The binder covers a surface of strands and loops on a YdhG-like domain-containing protein, where aromatic side chains lie among polar and charged ones. It is a minibinder of 76 residues that meets this target with two helices. All structures and binding effects described here are computed, and none has been measured.

Target sequence: MPTSRNNANKNAGSEPKLLSGGNPQIPKGEGDGPVQAYIAAMPEWKRSLGERLDSLIVRTVPDVHKAVKWNQPFYGHDGEGWFLSFRCYTKYVQVQFFRGTSLDPVPPKASKHAEVRYVDICEDDDLDEGRLRSWIEQASNLPGEKM

Starting binder sequence: SEEERESTKREALEAMEAFRAFLEESARTAREIREKAIETGDFEKALEDFINAIRALKYQSIYHKEYAEELKRRLQ

Modelled complex:
Amino acid sequence: MPTSRNNANKNAGSEPKLLSGGNPQIPKGEGDGPVQAYIAAMPEWKRSLGERLDSLIVRTVPDVHKAVKWNQPFYGHDGEGWFLSFRCYTKYVQVQFFRGTSLDPVPPKASKHAEVRYVDICEDDDLDEGRLRSWIEQASNLPGEKM
Amino acid sequence: SEEERESTKREALEAMEAFRAFLEESARTAREIREKAIETGDFEKALEDFINAIRALKYQSIYHKEYAEELKRRLQ
């Protein structure tokens, strides 16, 4: 018996699987399309947050380059690496700033990686879009991380 | 609570499976890079893609470990 729940055809695609924390499994890909597929698959309250994050990033960095890699949206500059990604966990969406220790103010959550900082956004948080926009703008002007 | 504890145990099992799936995806990525190098002959690009894939492994390993540490704290 195939393990696919909703597919009877050997070649049929399937609906996006939700991994640990409700994180959508989306095939890797460059551009807006894969990122929109990821956001559309985000569960419950996280989907509208993903839409807000994407919109805020695009408004702040209009020429931003996007991809989905490792089941996360990535935002950067073509040929210059990535400055931001985010992913779903059970109780929060985590925004990951790869040069986070160089941002002012430094984002609140530390990583085991020396330069990375996180912003964990919970369902009932009052989102400080002004602060997020400032961090995004700063991060977009720092050397990106190639991945 | 006992309910929270049981939920955390289930989430821990899911996190372990997610790590296994991540390793499988990483292996597939390495094969794809190798196959593309053979098809195109563009080894400079293939090595750059490989180096970037290795860098991504470091980040993803950190994310998986940090989450496992969080779950471990919840079980105390």

Each candidate is made from the best design so far and compared with it, and its substitutions carry forward only if it ranks higher. Substitutions are always in the binder, and target residues are identified as such.

What does Asn52→His do in helix 2, where the asparagine rests against the target's Lys146 and Met147? The substitution is predicted to be neutral. Histidine lies against the same loop residues, which suggests that either side chain can supply this contact.

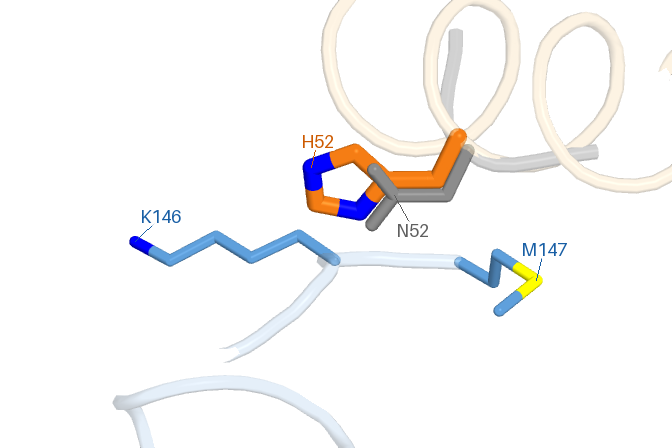
Asn52→His is shown with the old side chain in gray, the new one in orange, and the target's Lys146 and Met147 in blue. Only one of the repeated predictions is pictured each time, with dashes for its possible hydrogen bonds; the description keeps to bonds found in a majority of the models.

How does Ile62→Glu fare, replacing a helix 2 side chain that leans on the target's Lys112 and His113? It is predicted to be damaging. No reliable bound arrangement emerges, so the new contacts are unknown. Despite the nearby lysine, a carboxylate may be a poor replacement for a nonpolar group, since it is costly to strip of water.

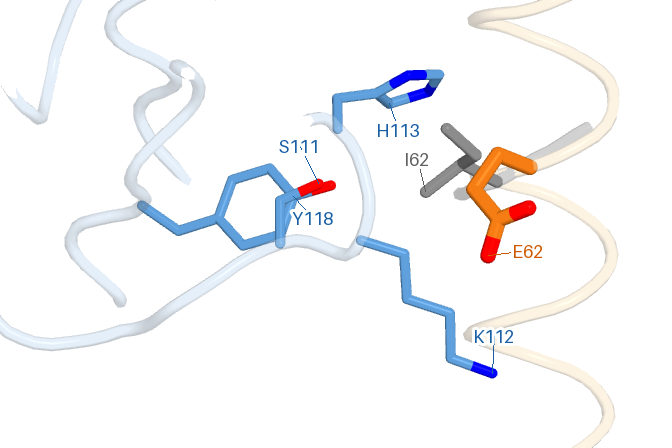
Ile62→Glu is shown with the target's Ser111, Lys112, His113 and Tyr118.

What follows from Glu66→Tyr? This helix 2 glutamate hydrogen-bonds to the target's Ser111, Tyr118 and Lys112 backbone. The change is predicted to be severely deleterious, and the candidate cannot be placed on the target with confidence. A compact carboxylate can accept hydrogen bonds from several directions, an arrangement that a bulky phenol probably cannot reproduce.

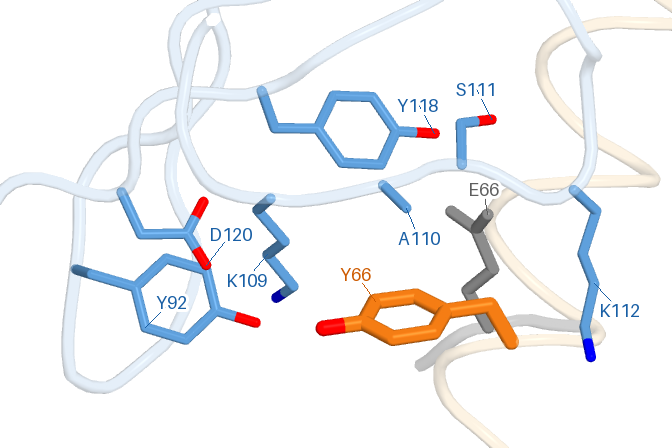
Glu66→Tyr is laid onto the earlier design's pose, near target residues including Ser111, Lys112 and Tyr118.

What about Tyr67→Ile, in helix 2, where the tyrosine lies against the target's Tyr89 and hydrogen-bonds to its Thr90? This substitution is predicted to be damaging. The modelled complex is uncertain, but isoleucine is shorter and has neither ring nor hydroxyl, so it plausibly covers this patch less well.

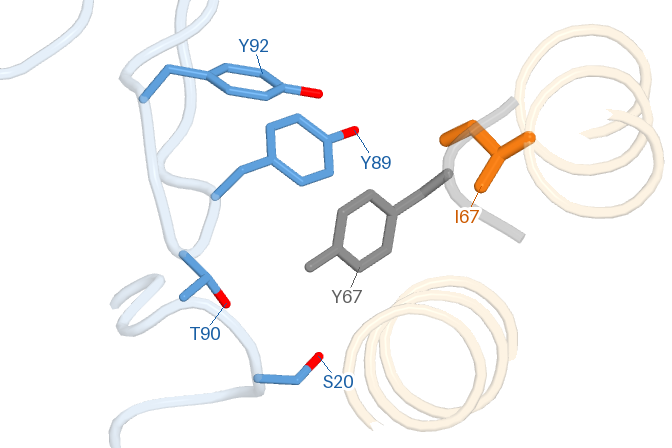
Tyr67→Ile appears beside the target's Ser20, Tyr89, Thr90 and Tyr92.

How does the design respond to Tyr59→Val? From helix 2, the tyrosine nestles among the target's Phe98, His113, Val116, Glu145 and Met147, hydrogen-bonding to the histidine and glutamate. Valine is predicted to be deleterious. There is no dependable structure to inspect, though so small a side chain would probably leave the pocket underfilled and its polar groups without a partner.

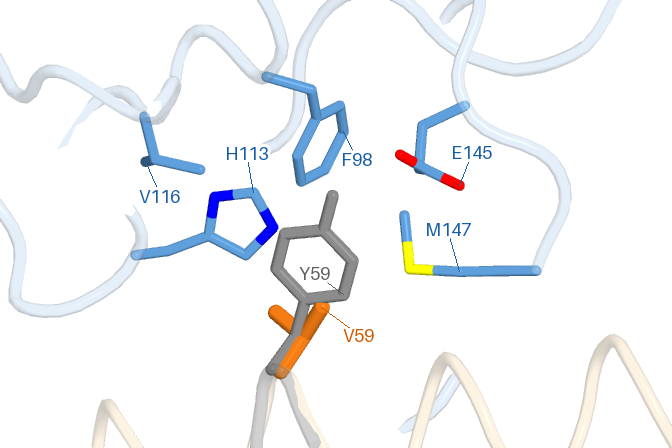
Tyr59→Val is laid onto the earlier design's pose, among the target's Phe98, His113, Val116, Glu145 and Met147.

What happens with Ala53→Lys and Ala56→Gln together? In helix 2, Ala53 grazes the target's Trp70, while Ala56 sits against its Trp70 and Met147. The pair is predicted to be damaging and yields no trustworthy placement. A longer side chain may crowd the close approach at position 56, but the effects of the two substitutions cannot be separated.

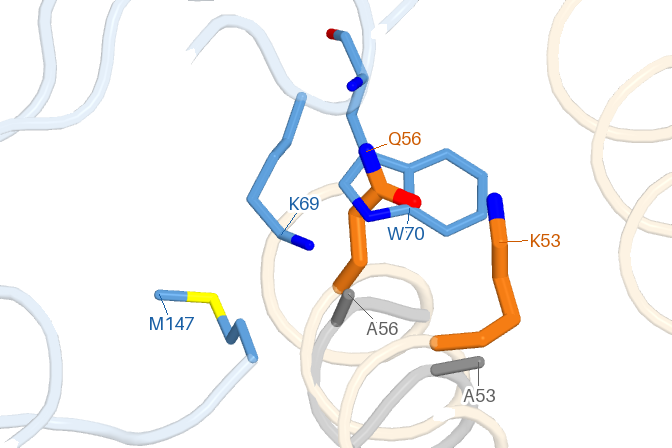
Ala53→Lys and Ala56→Gln are laid onto the earlier design's pose, by the target's Lys69, Trp70 and Met147.

What does Glu14→Met do in helix 1, where the glutamate only brushes the target's Ser20? It is predicted to be tolerated, without improvement. Methionine settles against the target's Leu19 and Ser20. Elsewhere, binder Glu17 gains a salt bridge to target Lys17 and binder Thr29 a hydrogen bond to target Lys28, while binder Glu70 loses its packing against target Tyr92. Added contacts do not necessarily raise predicted affinity.

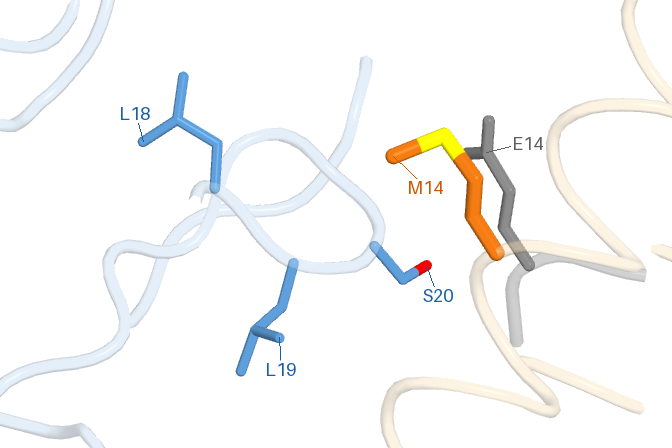
Glu14→Met is shown with the target's Leu18, Leu19 and Ser20.

How do Phe22→Ile and Glu69→Phe fare together? Phe22 in helix 1 contacts the target's Trp70, and Glu69 in helix 2 forms a salt bridge with its Lys112. The combination is predicted to be advantageous and becomes the best design so far. Ile22 keeps the tryptophan contact, while Phe69 finds no lasting partner. Binder Glu14 now meets target Gly21, but binder Glu11 and Tyr67 lose their hydrogen bonds to target Thr90, and binder Glu70 its packing against target Tyr92. These contacts do not explain the gain, and neither substitution can be credited alone.

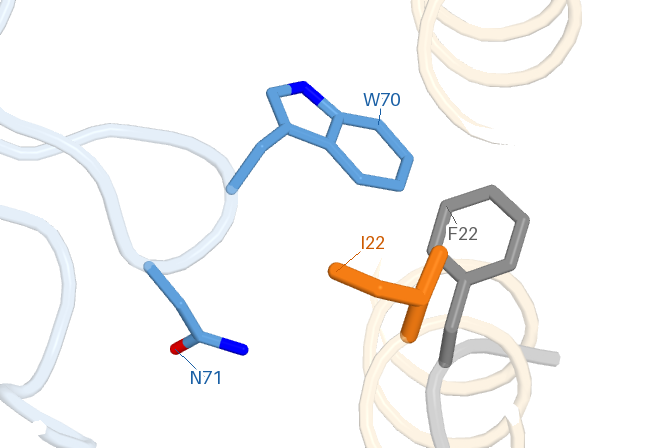
Phe22→Ile appears beside the target's Trp70 and Asn71.

What comes of Ala56→Gly with Phe69→Glu? The alanine sits against the target's Trp70 and Met147, whereas the phenylalanine has no consistent contact. This candidate is predicted to be strongly beneficial, and both substitutions carry forward. Gly56 only skims those target residues, and Glu69 restores the salt bridge to target Lys112. Among other shifts, binder Glu17 and Ala18 reach target Leu19, and binder Glu11 regains its hydrogen bond to target Thr90. Removing a methyl group may let the helices seat better, though the restored charge pair could also contribute.

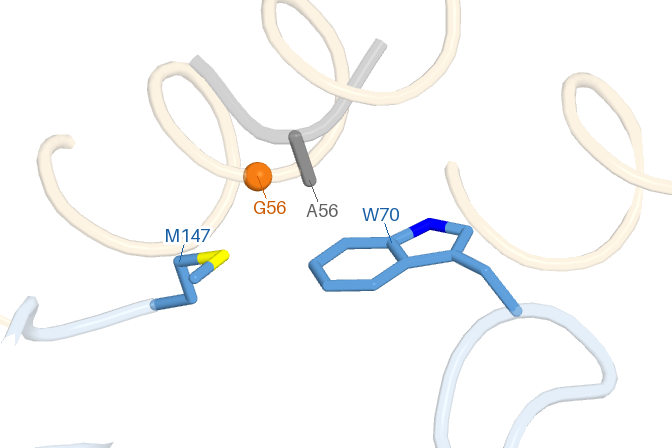
Ala56→Gly is shown with the target's Trp70 and Met147.

What is the effect of Glu17→Arg, in helix 1, where the glutamate now lies along the target's Leu19? The charge reversal is predicted to be deleterious. Arginine makes no persistent contact, and its neighbours shift, with binder Ala21 taking over from Ala18 against that leucine. Lost packing, or a positive charge near the target's Lys17, may be responsible in this setting.

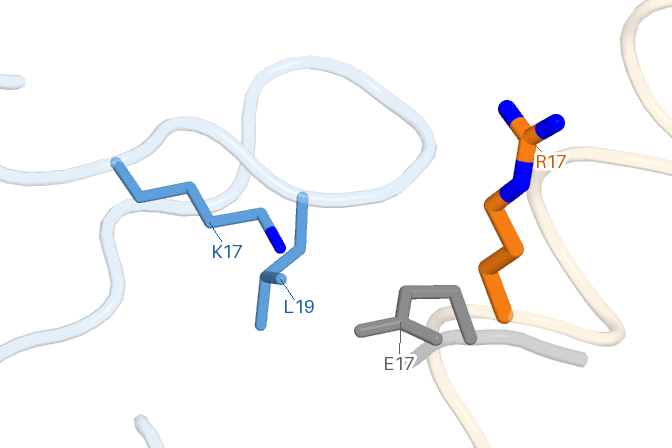
The binder's Glu17→Arg appears with the target's Lys17 and Leu19.

What happens with Tyr63→Gly, in helix 2, where the ring rests on the target's Gln96 and Tyr118? It is predicted to be beneficial, giving a new best design so far. Glycine makes only glancing contact with the target's Tyr89 and Tyr118. However, binder His64 gains a hydrogen bond to target Arg87, and binder Glu14 engages the target's Ser20 and Gly21 backbone, although binder Glu11 loses its bond to target Thr90. The ring may have been keeping other groups from their partners, at a cost greater than glycine's usual penalty in a helix.

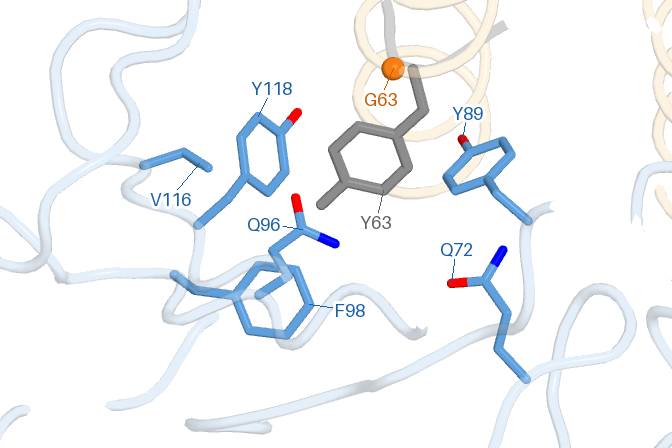
Tyr63→Gly is shown among target residues including Tyr89, Gln96 and Tyr118.

How does Ala53→Leu fare, at a helix 2 position on the fringe of the target's Trp70? Leucine is predicted to be advantageous and is kept. It too only grazes the tryptophan. Binder Glu11 trades packing for a hydrogen bond at target Thr90, while binder Glu14 loses the contacts it had just gained. Extra nonpolar surface near the ring might help, but the contacts offer no clear explanation.

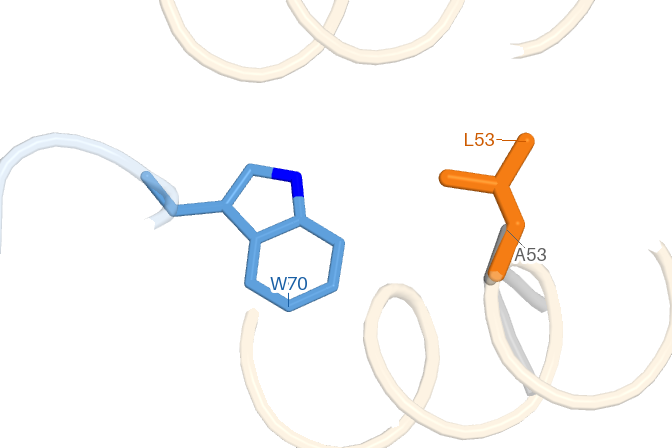
Ala53→Leu appears beside the target's Trp70.

What do Ser7→Glu and Glu17→Arg do together in helix 1? The serine has no regular partner, and the glutamate touches the target's Leu19. The pair is predicted to be neutral. Glu7 just reaches target Thr90, and Arg17 gives up the leucine contact. Binder Glu14 against target Ser20 and a hydrogen bond from binder His64 to target Arg87 may offset that loss, so the cost of arginine seems to depend on the surrounding sequence.

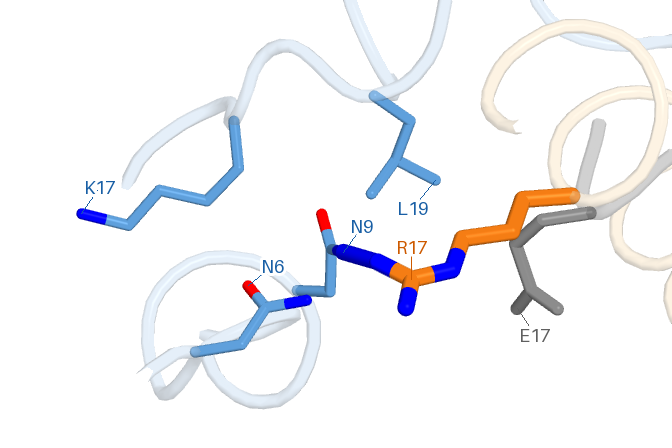
The binder's Glu17→Arg is shown with the target's Asn6, Asn9, Lys17 and Leu19.

What about Leu57→Met, where the helix 2 leucine lightly touches the target's Trp70? The exchange is predicted to be tolerated, with no gain. Methionine makes the same faint contact, as might be expected for a nonpolar side chain of similar size at the edge of an interface.

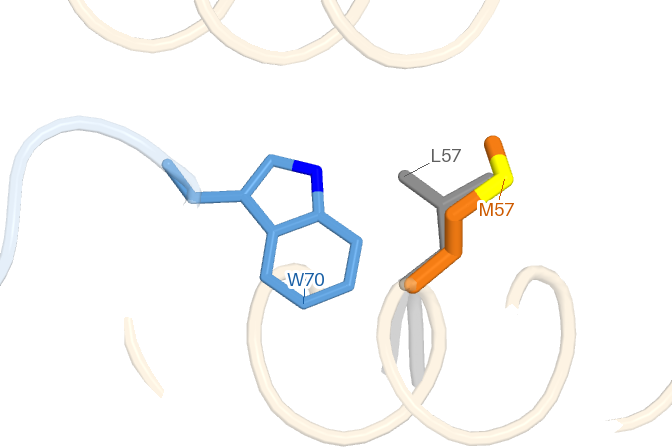
Leu57→Met is shown next to the target's Trp70.

How does the design take Ala21→Ile, in helix 1, where the alanine skims the target's Gln25 and Asn71? This candidate is predicted to be damaging. Isoleucine brushes those residues and the target's Leu19, but binder Ala18 no longer rests on that leucine. A branched side chain beside polar groups may nudge the helix away without making a good contact of its own.

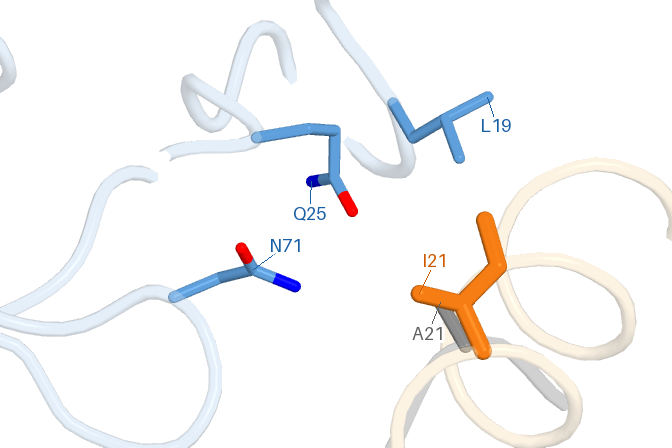
Ala21→Ile appears with the target's Leu19, Gln25 and Asn71.

What results from Ile22→Val with Ser26→Pro? Both helix 1 residues meet the target's Trp70, the isoleucine by packing and the serine through a hydrogen bond. Together the substitutions are predicted to be highly deleterious. Both new side chains contact the tryptophan, as do binder Leu53 and Leu57, but the serine's bond is gone, and binder Glu14, Glu17 and Ala18 lose contacts with the target's Leu19 and Ser20. Proline lacks the backbone NH that a helix relies on and may bend this one, although valine could share the blame.

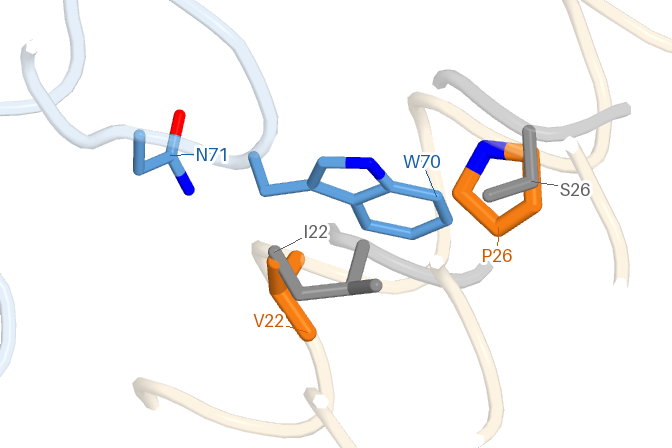
Ile22→Val and Ser26→Pro are shown with the target's Trp70 and Asn71.

How does Ser7→Glu fare alongside Ile22→Phe? Ser7 has no settled contact, while Ile22 lies against the target's Trp70. The combination is predicted to be neutral. Phenylalanine keeps the tryptophan contact, Glu7 grazes the target's Thr90 and Lys91, and binder Glu11 and Glu14 add packing against target Thr90 and Ser20, respectively. In this setting, position 22 appears to accept either large nonpolar side chain.

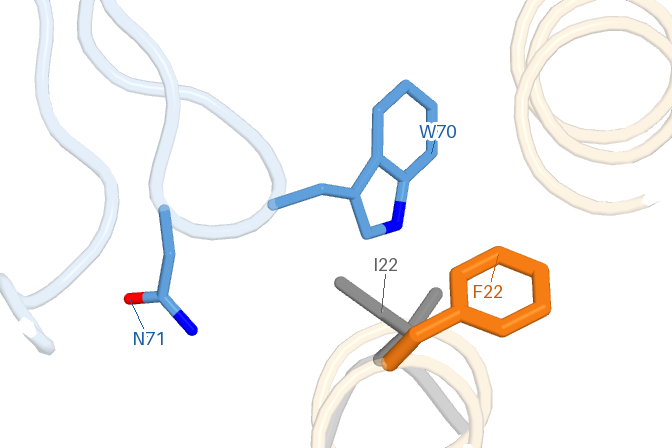
Ile22→Phe appears beside the target's Trp70 and Asn71.

What does Glu48→Ile do in helix 2, where the glutamate only just reaches the target's Lys146? It is predicted to make little difference. Isoleucine has no sustained contact, suggesting that the glancing approach to the lysine contributes little despite the opposite charges.

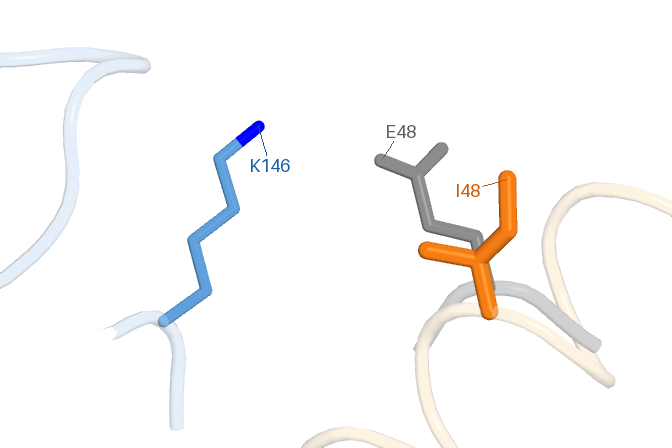
Glu48→Ile is shown with the target's Lys146.

What happens when Ser7→Glu is paired with Leu57→Met? The serine lacks a stable partner, and the leucine brushes the target's Trp70. The pair is predicted to be tolerated, without advantage. Glu7 skims the target's Thr90 and Met57 its Trp70, so both positions are probably too peripheral for these changes to matter.

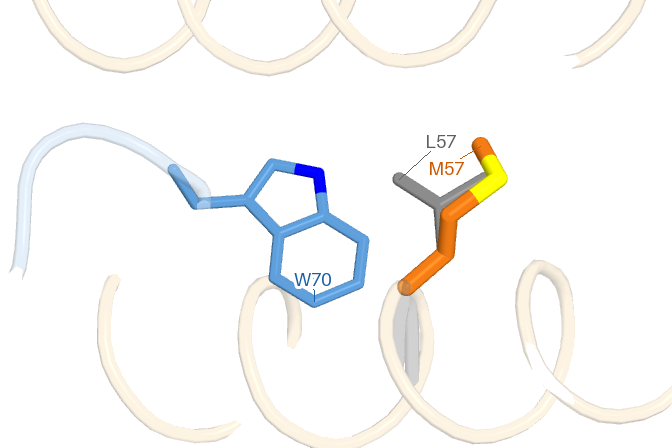
Leu57→Met appears near the target's Trp70.

The best design overall is the candidate that adds Ala53→Leu to Phe22→Ile, Ala56→Gly and Tyr63→Gly, with position 69 back at its original glutamate. It is predicted to bind far better than the starting design, and its interface is modelled with confidence.

Final binder sequence: SEEERESTKREALEAMEAFRAILEESARTAREIREKAIETGDFEKALEDFINLIRGLKYQSIGHKEYAEELKRRLQ

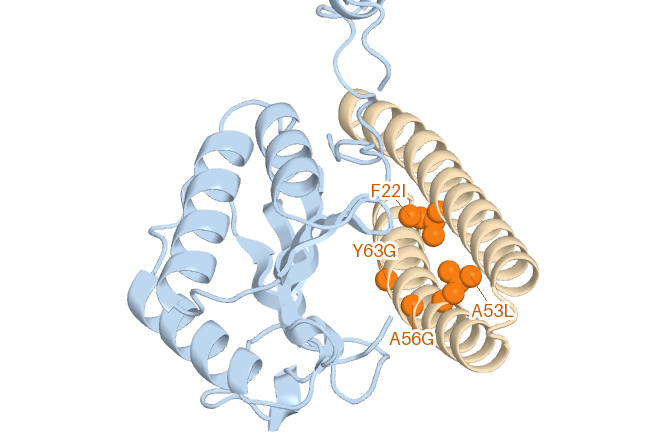
The whole final complex is shown with the target in pale blue, the binder in pale orange, and the side chains that differ from the start as orange spheres.

Against this target, the predictions favor a binder anchored through helix 2. They prefer tyrosine at position 59, filling the pocket around the target's Phe98, His113 and Glu145, and nonpolar isoleucine at 62 against the same histidine. Glutamate at 66 accepts hydrogen bonds from the target's Ser111, Tyr118 and Lys112 backbone, and tyrosine at 67 covers its Tyr89. The replacement tried at each of these positions lowers predicted binding. Binder Arg55 and Gln60 add polar links to the target's Glu145 and Gln72, and binder Glu32 pairs with its Lys28, though none of these is varied.

Around those anchors, the predictions favor very little bulk: glycine at 63 and probably at 56, where its benefit is seen only together with the return of Glu69. Near the target's Trp70 they favor leucine at 53, isoleucine or phenylalanine at 22, and a hydrogen-bonding serine at 26. Along helix 1, Glu17 and Ala18 against the target's Leu19, with a small residue at 21, are preferred, while positions 7, 14, 48, 52 and 57 tolerate the changes tried. The predictions argue against a charge at 62, an aromatic ring at 66, smaller aliphatic residues at 59 or 67, branched bulk at 21, long polar side chains at 53 and 56 together, and proline at 26 with valine at 22. Arginine at 17 is at best neutral.